# Fitting a nanobody to an acidic helix and its neighbouring strand

An acidic surface poses a chemical problem: its carboxylates are well solvated, and a binder that covers them must make up for the water it displaces. Here the site combined a helix rich in glutamate and aspartate, small nonpolar side chains among the charges, and an adjacent strand. The target was a bacterial protein encoded in hypervariable junctions of pilus gene clusters, or possibly one domain of it.

Target sequence: MNMMNCNGYAARIDYSDEDGLFVGHIVGIKDVVGFHGASVSELRAVFEEAVTDYLETCAKLGRAPQKPTRAS

Starting nanobody: QVQLVESGGALVQPGGSLRLSCAASGFTFDRSTDRWYRQAPGKEREWVAGIVGRRRKTSYEDSVEGRFTISRDDARNTVYLQMNSLKPEDTAVYYCTKSDYYYTGYPPRTYWGQGTQVTVSS

In silico complex, binder last:
């Protein structure tokens, strides 16, 4: 299982041979959110940035953030 | 259209230093991932370093960590690669790229520069 976790969010990780990049997709929420990284360490940094950006946007708009249906 | 132009490649002796620049023209995303890649003759292109988003979190390929530093000057729309303690193994064409670090729907476009040659030889 290729999963990555950040701040209660989980992402499924695949490798795109065509693009030469790791690709992550956040699971367990309504929105389709993808991200990519050239290495596992970069992918984690991107994932953390994306989750942080999402949470900040929710707070700015006064919206409760979506939570994954299953925490790890 | 975003265009990327690398500069700063040169011939240097082992142990030397160079600073590569990657100037972007057109528009840039403030949620971008900027990366450096390199490709030596007869080898596959390999990722070297990345800098992510507004917080500029950096990451490096193992063989360059501690020797190379990626940075970004958003006011100048320019990404840098400071390369210290250069080795003959660092000889390659260096490319910069820019793309959105996350997306909804279609994957974002990745923009590539034309490359700048770095040669480390005595």
């Amino acid at each position: 299982m290729n999963m990555m976790n950040c701040n209660g969010y989980a992402a499924r990780i695949d490798y795109s041979d065509e693009d030469g990049l790791f690709v992550g997709h956040i699971v367990g929420i309504k929105d389709v959110v993808g991200f990519h990284g050239a290495s596992v360490s970069e992918l984690r940094a991107v994932f953390e940035e994306a989750v942080t950006d999402y949470l900040e946007t929710c707070a700015k708009l006064g919206r409760a953030p979506q939570k994954p249906t299953r925490a790890s | 259209q975003v265009q990327l132009v690398e500069s700063g490649g040169a011939l240097v002796q082992p142990g030397g230093s160079l600073r590569l620049s990657c100037a972007a023209s057109g528009f840039t995303f403030d949620r971008s991932t900027d990366r450096w890649y390199r490709q030596a003759p007869g080898k596959e292109r390999e990722w070297v370093a990345g800098i992510v988003g507004r917080r500029r979190k950096t990451s490096y390929e193992d063989s360059v960590e501690g020797r190379f530093t990626i940075s970004r000057d958003d006011a100048r729309n320019t990404v840098y690669l400071q390369m210290n303690s250069l080795k003959p193994e660092d000889t390659a064409v260096y490319y910069c790229t820019k793309s959105d670090y996350y997306y909804t729907g279609y994957p974002p476009r990745t923009y590539w520069g034309q490359g700048t040659q770095v040669t480390v030889s005595s």

All structures and effects on binding described here were predicted by computation, not measured in a laboratory. Residues are numbered sequentially along each chain, without an antibody numbering scheme. Each step altered the parent, meaning the best design up to that point.

## The binding loops and the target's acidic face

The first step put valine in place of Thr104 in the binder's CDR3, and predicted affinity was essentially unchanged. Threonine had only grazed target Val32, and valine brushed Val32 and Val33 just as lightly, suggesting a peripheral position. The parent kept threonine.

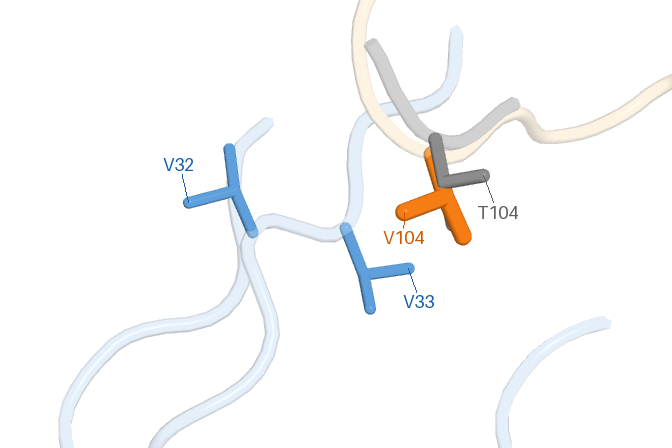
Valine (orange) in place of binder Thr104 (gray), with target Val32 and Val33 in blue. Each close-up shows one of several predicted models, with close polar atoms joined by dashes; a bond that most other predictions lack is treated as absent in the text.

Leucine in place of Arg35 in CDR1 gave a modelled interface likely worse than the parent's. Arginine had hydrogen-bonded to target His36, including its backbone, and lain against target Glu42 in a salt bridge. Leucine could supply neither the charge nor the hydrogen bonds, a plausible reason why the variant could not be placed reliably on the target. Arginine stayed.

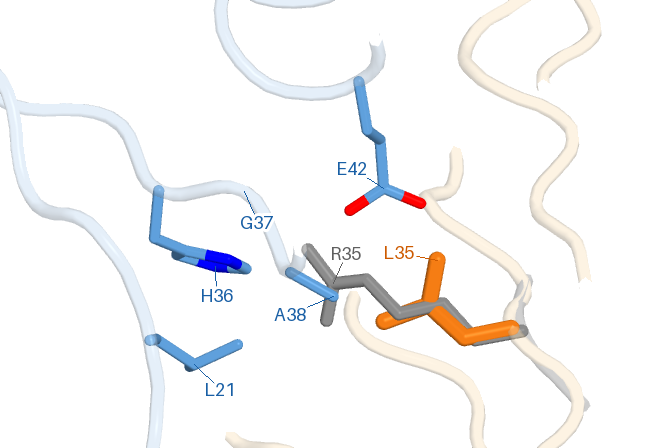
Leucine in place of Arg35, laid onto the parent's pose, with target His36, Ala38 and Glu42.

Glycine in place of Arg55 in CDR2 had no appreciable effect on predicted binding. Arginine had rested against target Glu49 and Thr52 and formed salt bridges with Glu49 and Glu56, whereas glycine made no lasting contact. The contacts did not explain this tolerance, although salt bridges exposed to water often contribute little. The replacement was not kept.

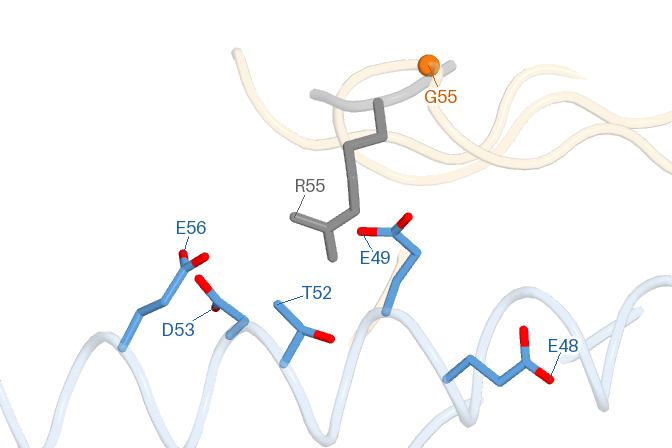
Glycine in place of Arg55, with target Glu49, Thr52 and Glu56.

With tyrosine in place of Ser59 in CDR2, binding was predicted to be weaker than for the parent. Serine had sat against target Glu42, and the variant had no dependable binding geometry. A bulky ring may have been hard to accommodate beside that carboxylate. Serine remained.

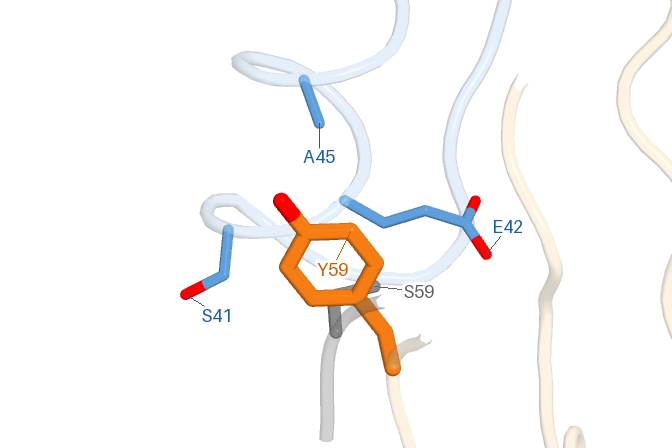
Tyrosine in place of Ser59, with target Ser41, Glu42 and Ala45.

Asparagine in place of the binder's Arg35 reduced the computed affinity. Arginine's bonds to target His36 and Glu42 gave way to a complex too uncertain to interpret. Asparagine could donate hydrogen bonds, yet lost ground as leucine had, so polarity alone seemed insufficient without length or positive charge. The parent was retained.

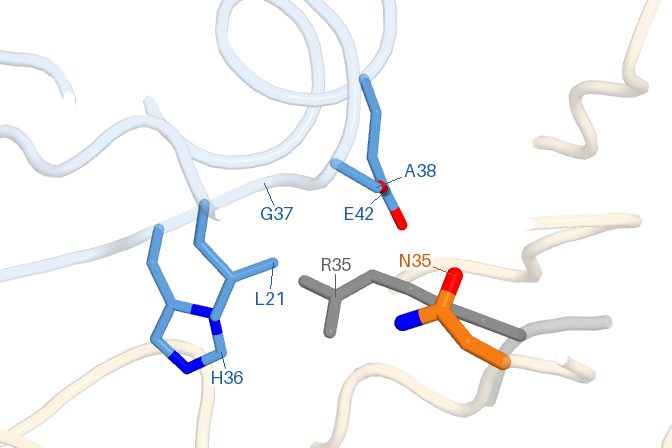
Asparagine in place of Arg35, with target His36, Ala38 and Glu42.

Threonine in place of Gly53 in CDR2 produced a predicted interface likely poorer than the parent's. Glycine had made only glancing contact with target Glu49, and the variant's position on the target was unresolved. The loop may have needed glycine's small size or backbone freedom, and glycine was kept.

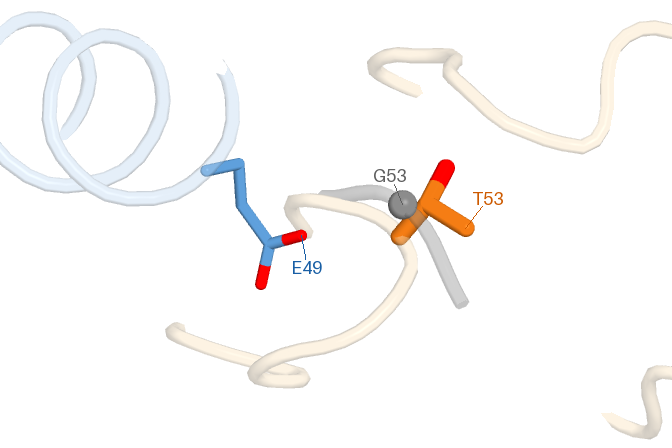
Threonine in place of Gly53, with target Glu49.

## CDR3 between helix and strand

Serine in place of the binder's Tyr101 was predicted to be favorable. Tyrosine had covered Val46, Glu49 and Ala50 on the target helix, while serine merely skimmed target Phe35, His36 and Val46. Binder Pro108 also eased away from target His36. Lost contacts did not account for a gain, though removing the ring might have relieved crowding near Glu49. This design became the parent.

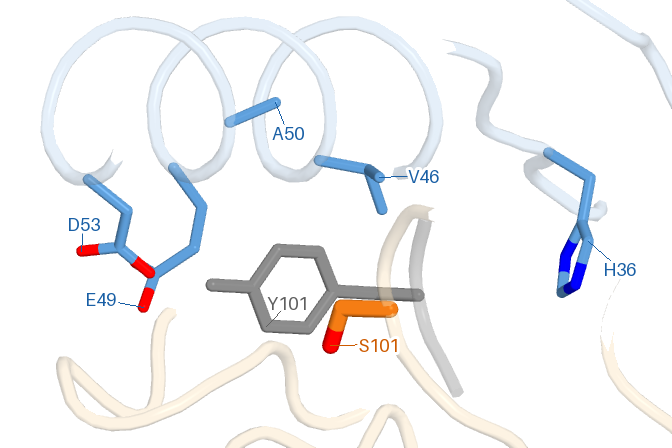
Serine in place of Tyr101, with target His36, Val46, Glu49 and Ala50.

With glutamine in place of Tyr103 and threonine in place of Pro108, both in CDR3, modelled binding was weaker than for the parent. Glutamine preserved the backbone-to-backbone hydrogen bond with target Gly34 but lost tyrosine's packing there. Threonine sat more closely against target His36 than proline had, and binder Thr104 settled against target Val32. Losing either the aromatic surface or proline's rigidity could have outweighed these gains. Neither replacement was carried forward.

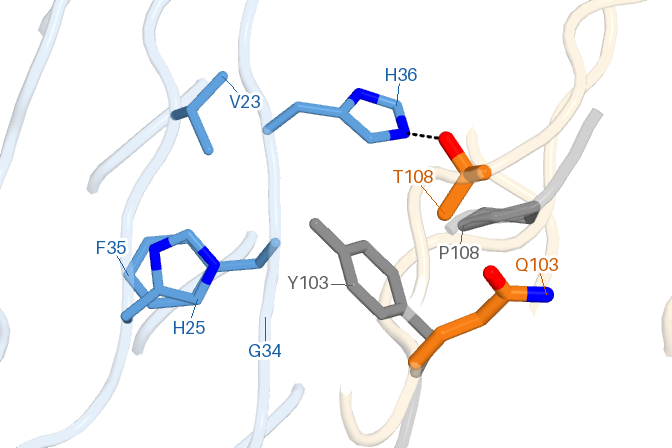
Glutamine in place of Tyr103 and threonine in place of Pro108, with target Gly34, Phe35 and His36.

## CDR1 beside target Val46

Predicted affinity fell with histidine in place of the binder's Thr33. Threonine had scarcely reached target Glu42 and Val46. Histidine pressed against both, as well as target His36, and hydrogen-bonded to Glu42, but binder Val52 lost its packing against target Ala45. The ring may have won its contacts by disturbing the fit nearby, and it was not kept.

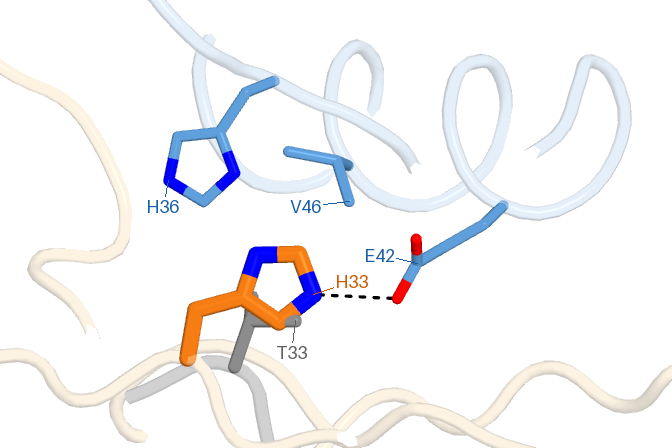
Histidine in place of Thr33, with target His36, Glu42 and Val46.

Leucine in place of the same Thr33 gave a computed interface likely better than the parent's. It turned threonine's marginal contact with target Val46 into close packing. Binder Arg35 also gained contact with target Ala38, and binder Gly105 formed a backbone-to-backbone hydrogen bond with target Val32. A flexible aliphatic group apparently suited this spot better than a short alcohol or a polar ring. Leu33 joined Ser101 in the new parent.

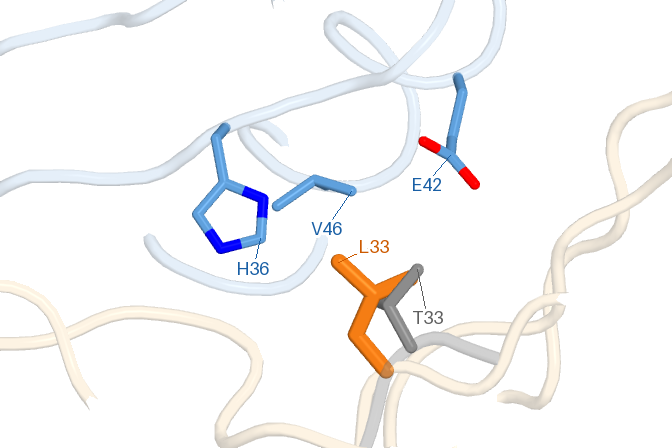
Leucine in place of Thr33, with target His36, Glu42 and Val46.

## The loops along the target helix

Asparagine in place of the binder's Gly53 was strongly unfavorable in the prediction. Glycine's faint contact with target Glu49 disappeared, and asparagine found no stable partner. Although binder Leu33 gained packing against target Glu42, binder Arg31 lost its salt bridge to target Asp53, and the backbone of binder Arg54 lost its hydrogen bond to Glu49. As with threonine, a side chain here probably disturbed the loop's shape. Glycine stayed.

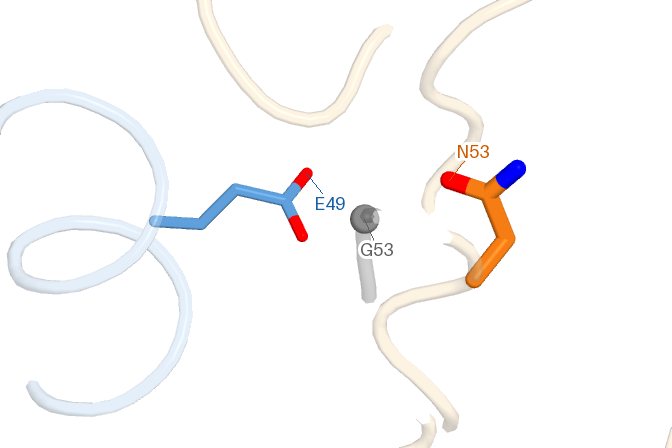
Asparagine in place of Gly53, with target Glu49.

With aspartate in place of Val52 in CDR2, binding was expected to be far weaker than for the parent. Valine had nestled against target Ala45, Val46 and Glu49, whereas no trustworthy arrangement emerged for the variant. Aspartate presumably removed a nonpolar contact while bringing negative charge up to an acidic helix. The parent kept valine.

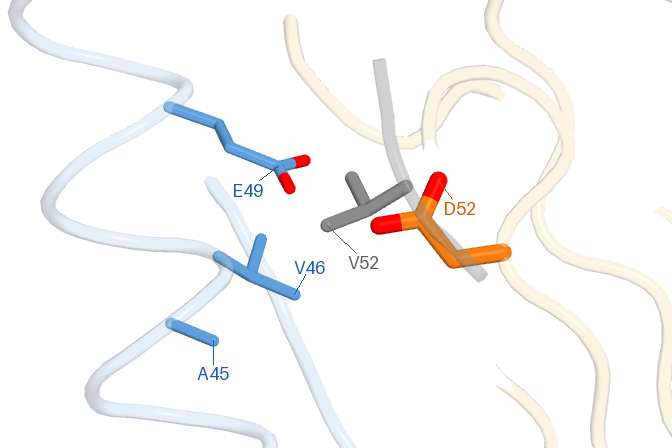
Aspartate in place of Val52, with target Ala45, Val46 and Glu49.

The next step combined arginine in place of Lys57 in CDR2 with asparagine in place of Tyr102 in CDR3, and predicted affinity improved. Lysine had touched target Ala45 and paired with Glu48. Arginine lay along target Ala45, Glu48 and Glu49, formed salt bridges with both glutamates, and hydrogen-bonded to Thr52. Asparagine gave up tyrosine's packing against target Ala50 and Asp53 and its hydrogen bond to Asp53, and only brushed Gly34 and His36.

Elsewhere, binder Arg31 gained packing against target Glu49 and Ala50, and the backbone of binder Asp100 bonded to target His36. Three links were lost, from binder Arg35 to the target's His36 backbone, binder Arg54 to target Asp53, and binder Gly105 to target Val32. Arginine's broad guanidinium group offered a plausible explanation for the gain, but neither replacement was tested alone. Both passed into the new parent.

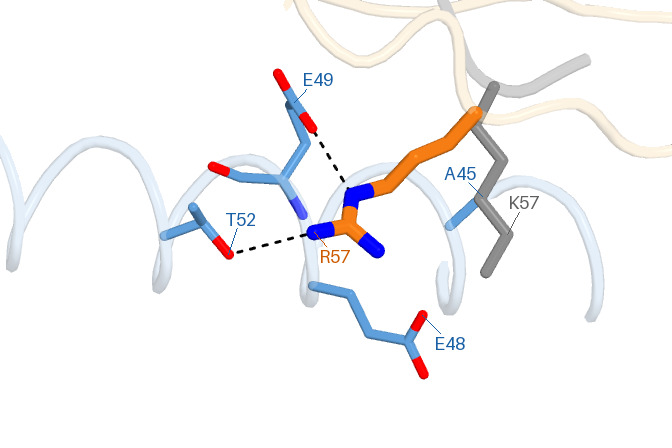
Arginine in place of Lys57, with target Ala45, Glu48, Glu49 and Thr52.

Tyrosine in place of both Arg35 and Arg57 in the binder left a modelled interface likely far worse than the parent's. These arginines had supplied salt bridges to target Glu42, Glu48 and Glu49, which neutral rings could not reproduce. The variant could not be positioned with confidence, and the loss could not be divided between the replacements. Both were discarded.

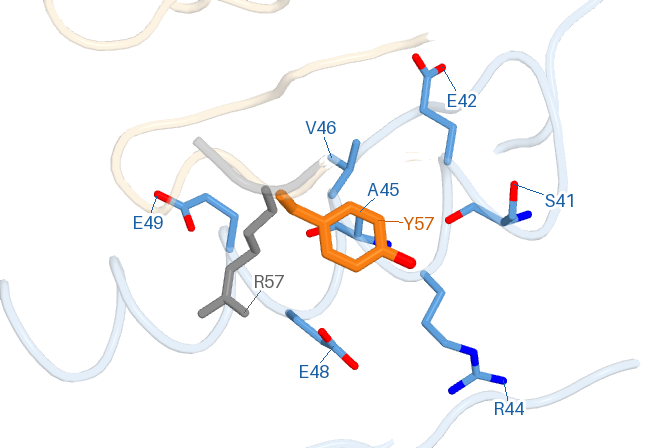
Tyrosine in place of Arg57, laid onto the parent's pose, with target Ala45, Glu48 and Glu49.

Histidine in place of the binder's Arg57 was computed to be highly unfavorable. It kept the contact with target Ala45 but lost the salt bridges to Glu48 and Glu49 and the hydrogen bond to Thr52. Binder Arg31 lost its packing against the helix, and binder Arg54 its backbone bond to target Glu49. New hydrogen bonds from binder Arg35 and Ser99 to target His36, and contact between binder Asn102 and target Ala50, did not compensate. Histidine was probably too short and too rarely charged, and arginine remained.

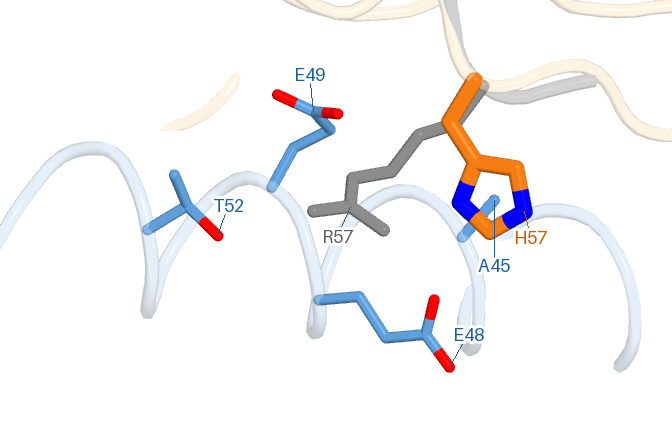
Histidine in place of Arg57, with target Ala45, Glu48, Glu49 and Thr52.

With histidine in place of the binder's Arg35, predicted binding was much weaker than for the parent. Arginine had hydrogen-bonded to target His36, leaned on Ala38 and paired with Glu42, while the variant yielded no reliable complex. Like leucine and asparagine, histidine seemed to lack the reach and charge to span strand and helix. It was not adopted.

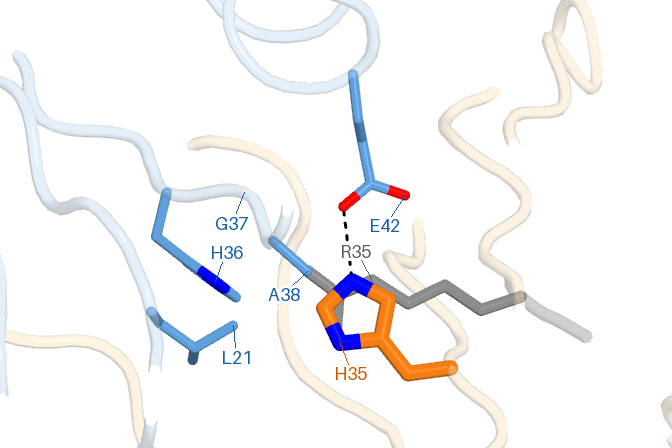
Histidine in place of Arg35, with target His36, Ala38 and Glu42.

Tyrosine in place of the binder's Gly53 greatly reduced the expected affinity. Where glycine had hardly met target Glu49, tyrosine packed against it and hydrogen-bonded to target Asp53. However, binder Arg31 shifted its packing from target Glu49 and Ala50 to Asp53, and framework Trp47 lost a hydrogen bond to target Glu42. Making room for a side chain again appeared to upset the surrounding fit, and the parent stood.

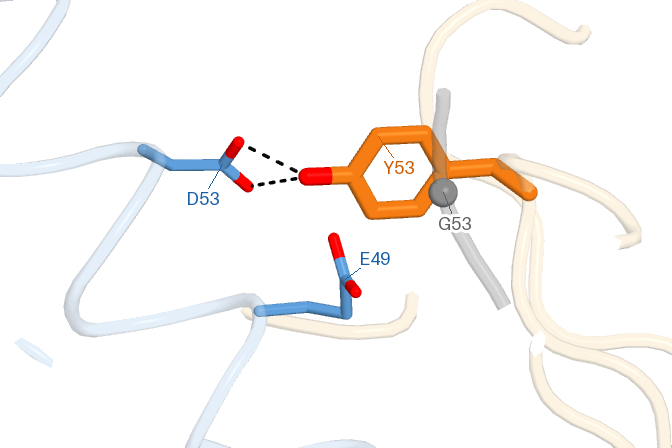
Tyrosine in place of Gly53, with target Glu49 and Asp53.

## The interface as a whole

The best design carried leucine in place of Thr33, arginine in place of Lys57, serine in place of Tyr101 and asparagine in place of Tyr102. It was predicted to bind far better than the starting nanobody, and its interface was modelled with confidence.

Final sequence: QVQLVESGGALVQPGGSLRLSCAASGFTFDRSLDRWYRQAPGKEREWVAGIVGRRRRTSYEDSVEGRFTISRDDARNTVYLQMNSLKPEDTAVYYCTKSDSNYTGYPPRTYWGQGTQVTVSS

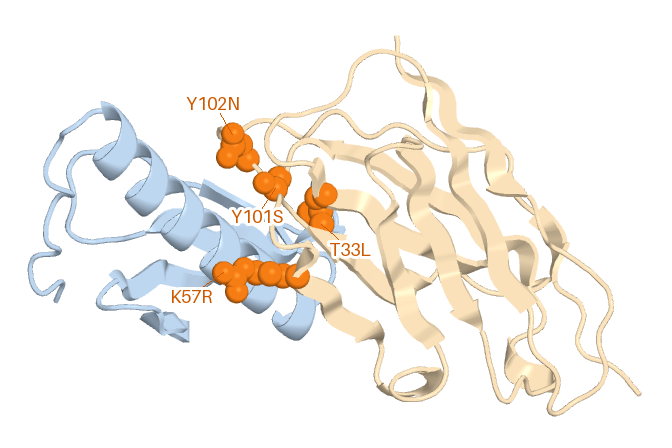
The whole final complex, with the target in pale blue, the binder in pale orange and the side chains that differ from the start as orange spheres.

The predictions favored long, positively charged side chains at particular binder positions: Arg35 spanning target His36 and Glu42, and Arg57 engaging target Glu48, Glu49 and Thr52. Binder Arg31, Arg54 and Arg55 added salt bridges along the helix, although Arg55 had been dispensable in the starting design. Among these charges, aliphatic residues were favored, with binder Leu33 and Val52 meeting target Val46.

Along the strand, binder Tyr103 paired its backbone with target Gly34 and binder Pro108 lay against target His36, and the predictions favored keeping this pair. They also preferred small binder residues at three positions, Gly53, Ser59 and Ser101, while Asn102 was supported only together with Arg57.

The changes to avoid, on these predictions, were shorter or neutral substitutes for Arg35 and Arg57, an acid at binder position 52, a side chain at 53, histidine at 33 and tyrosine at 59. Extra local contacts did not by themselves improve predicted binding, which seemed to depend on how well the neighbouring residues fitted too.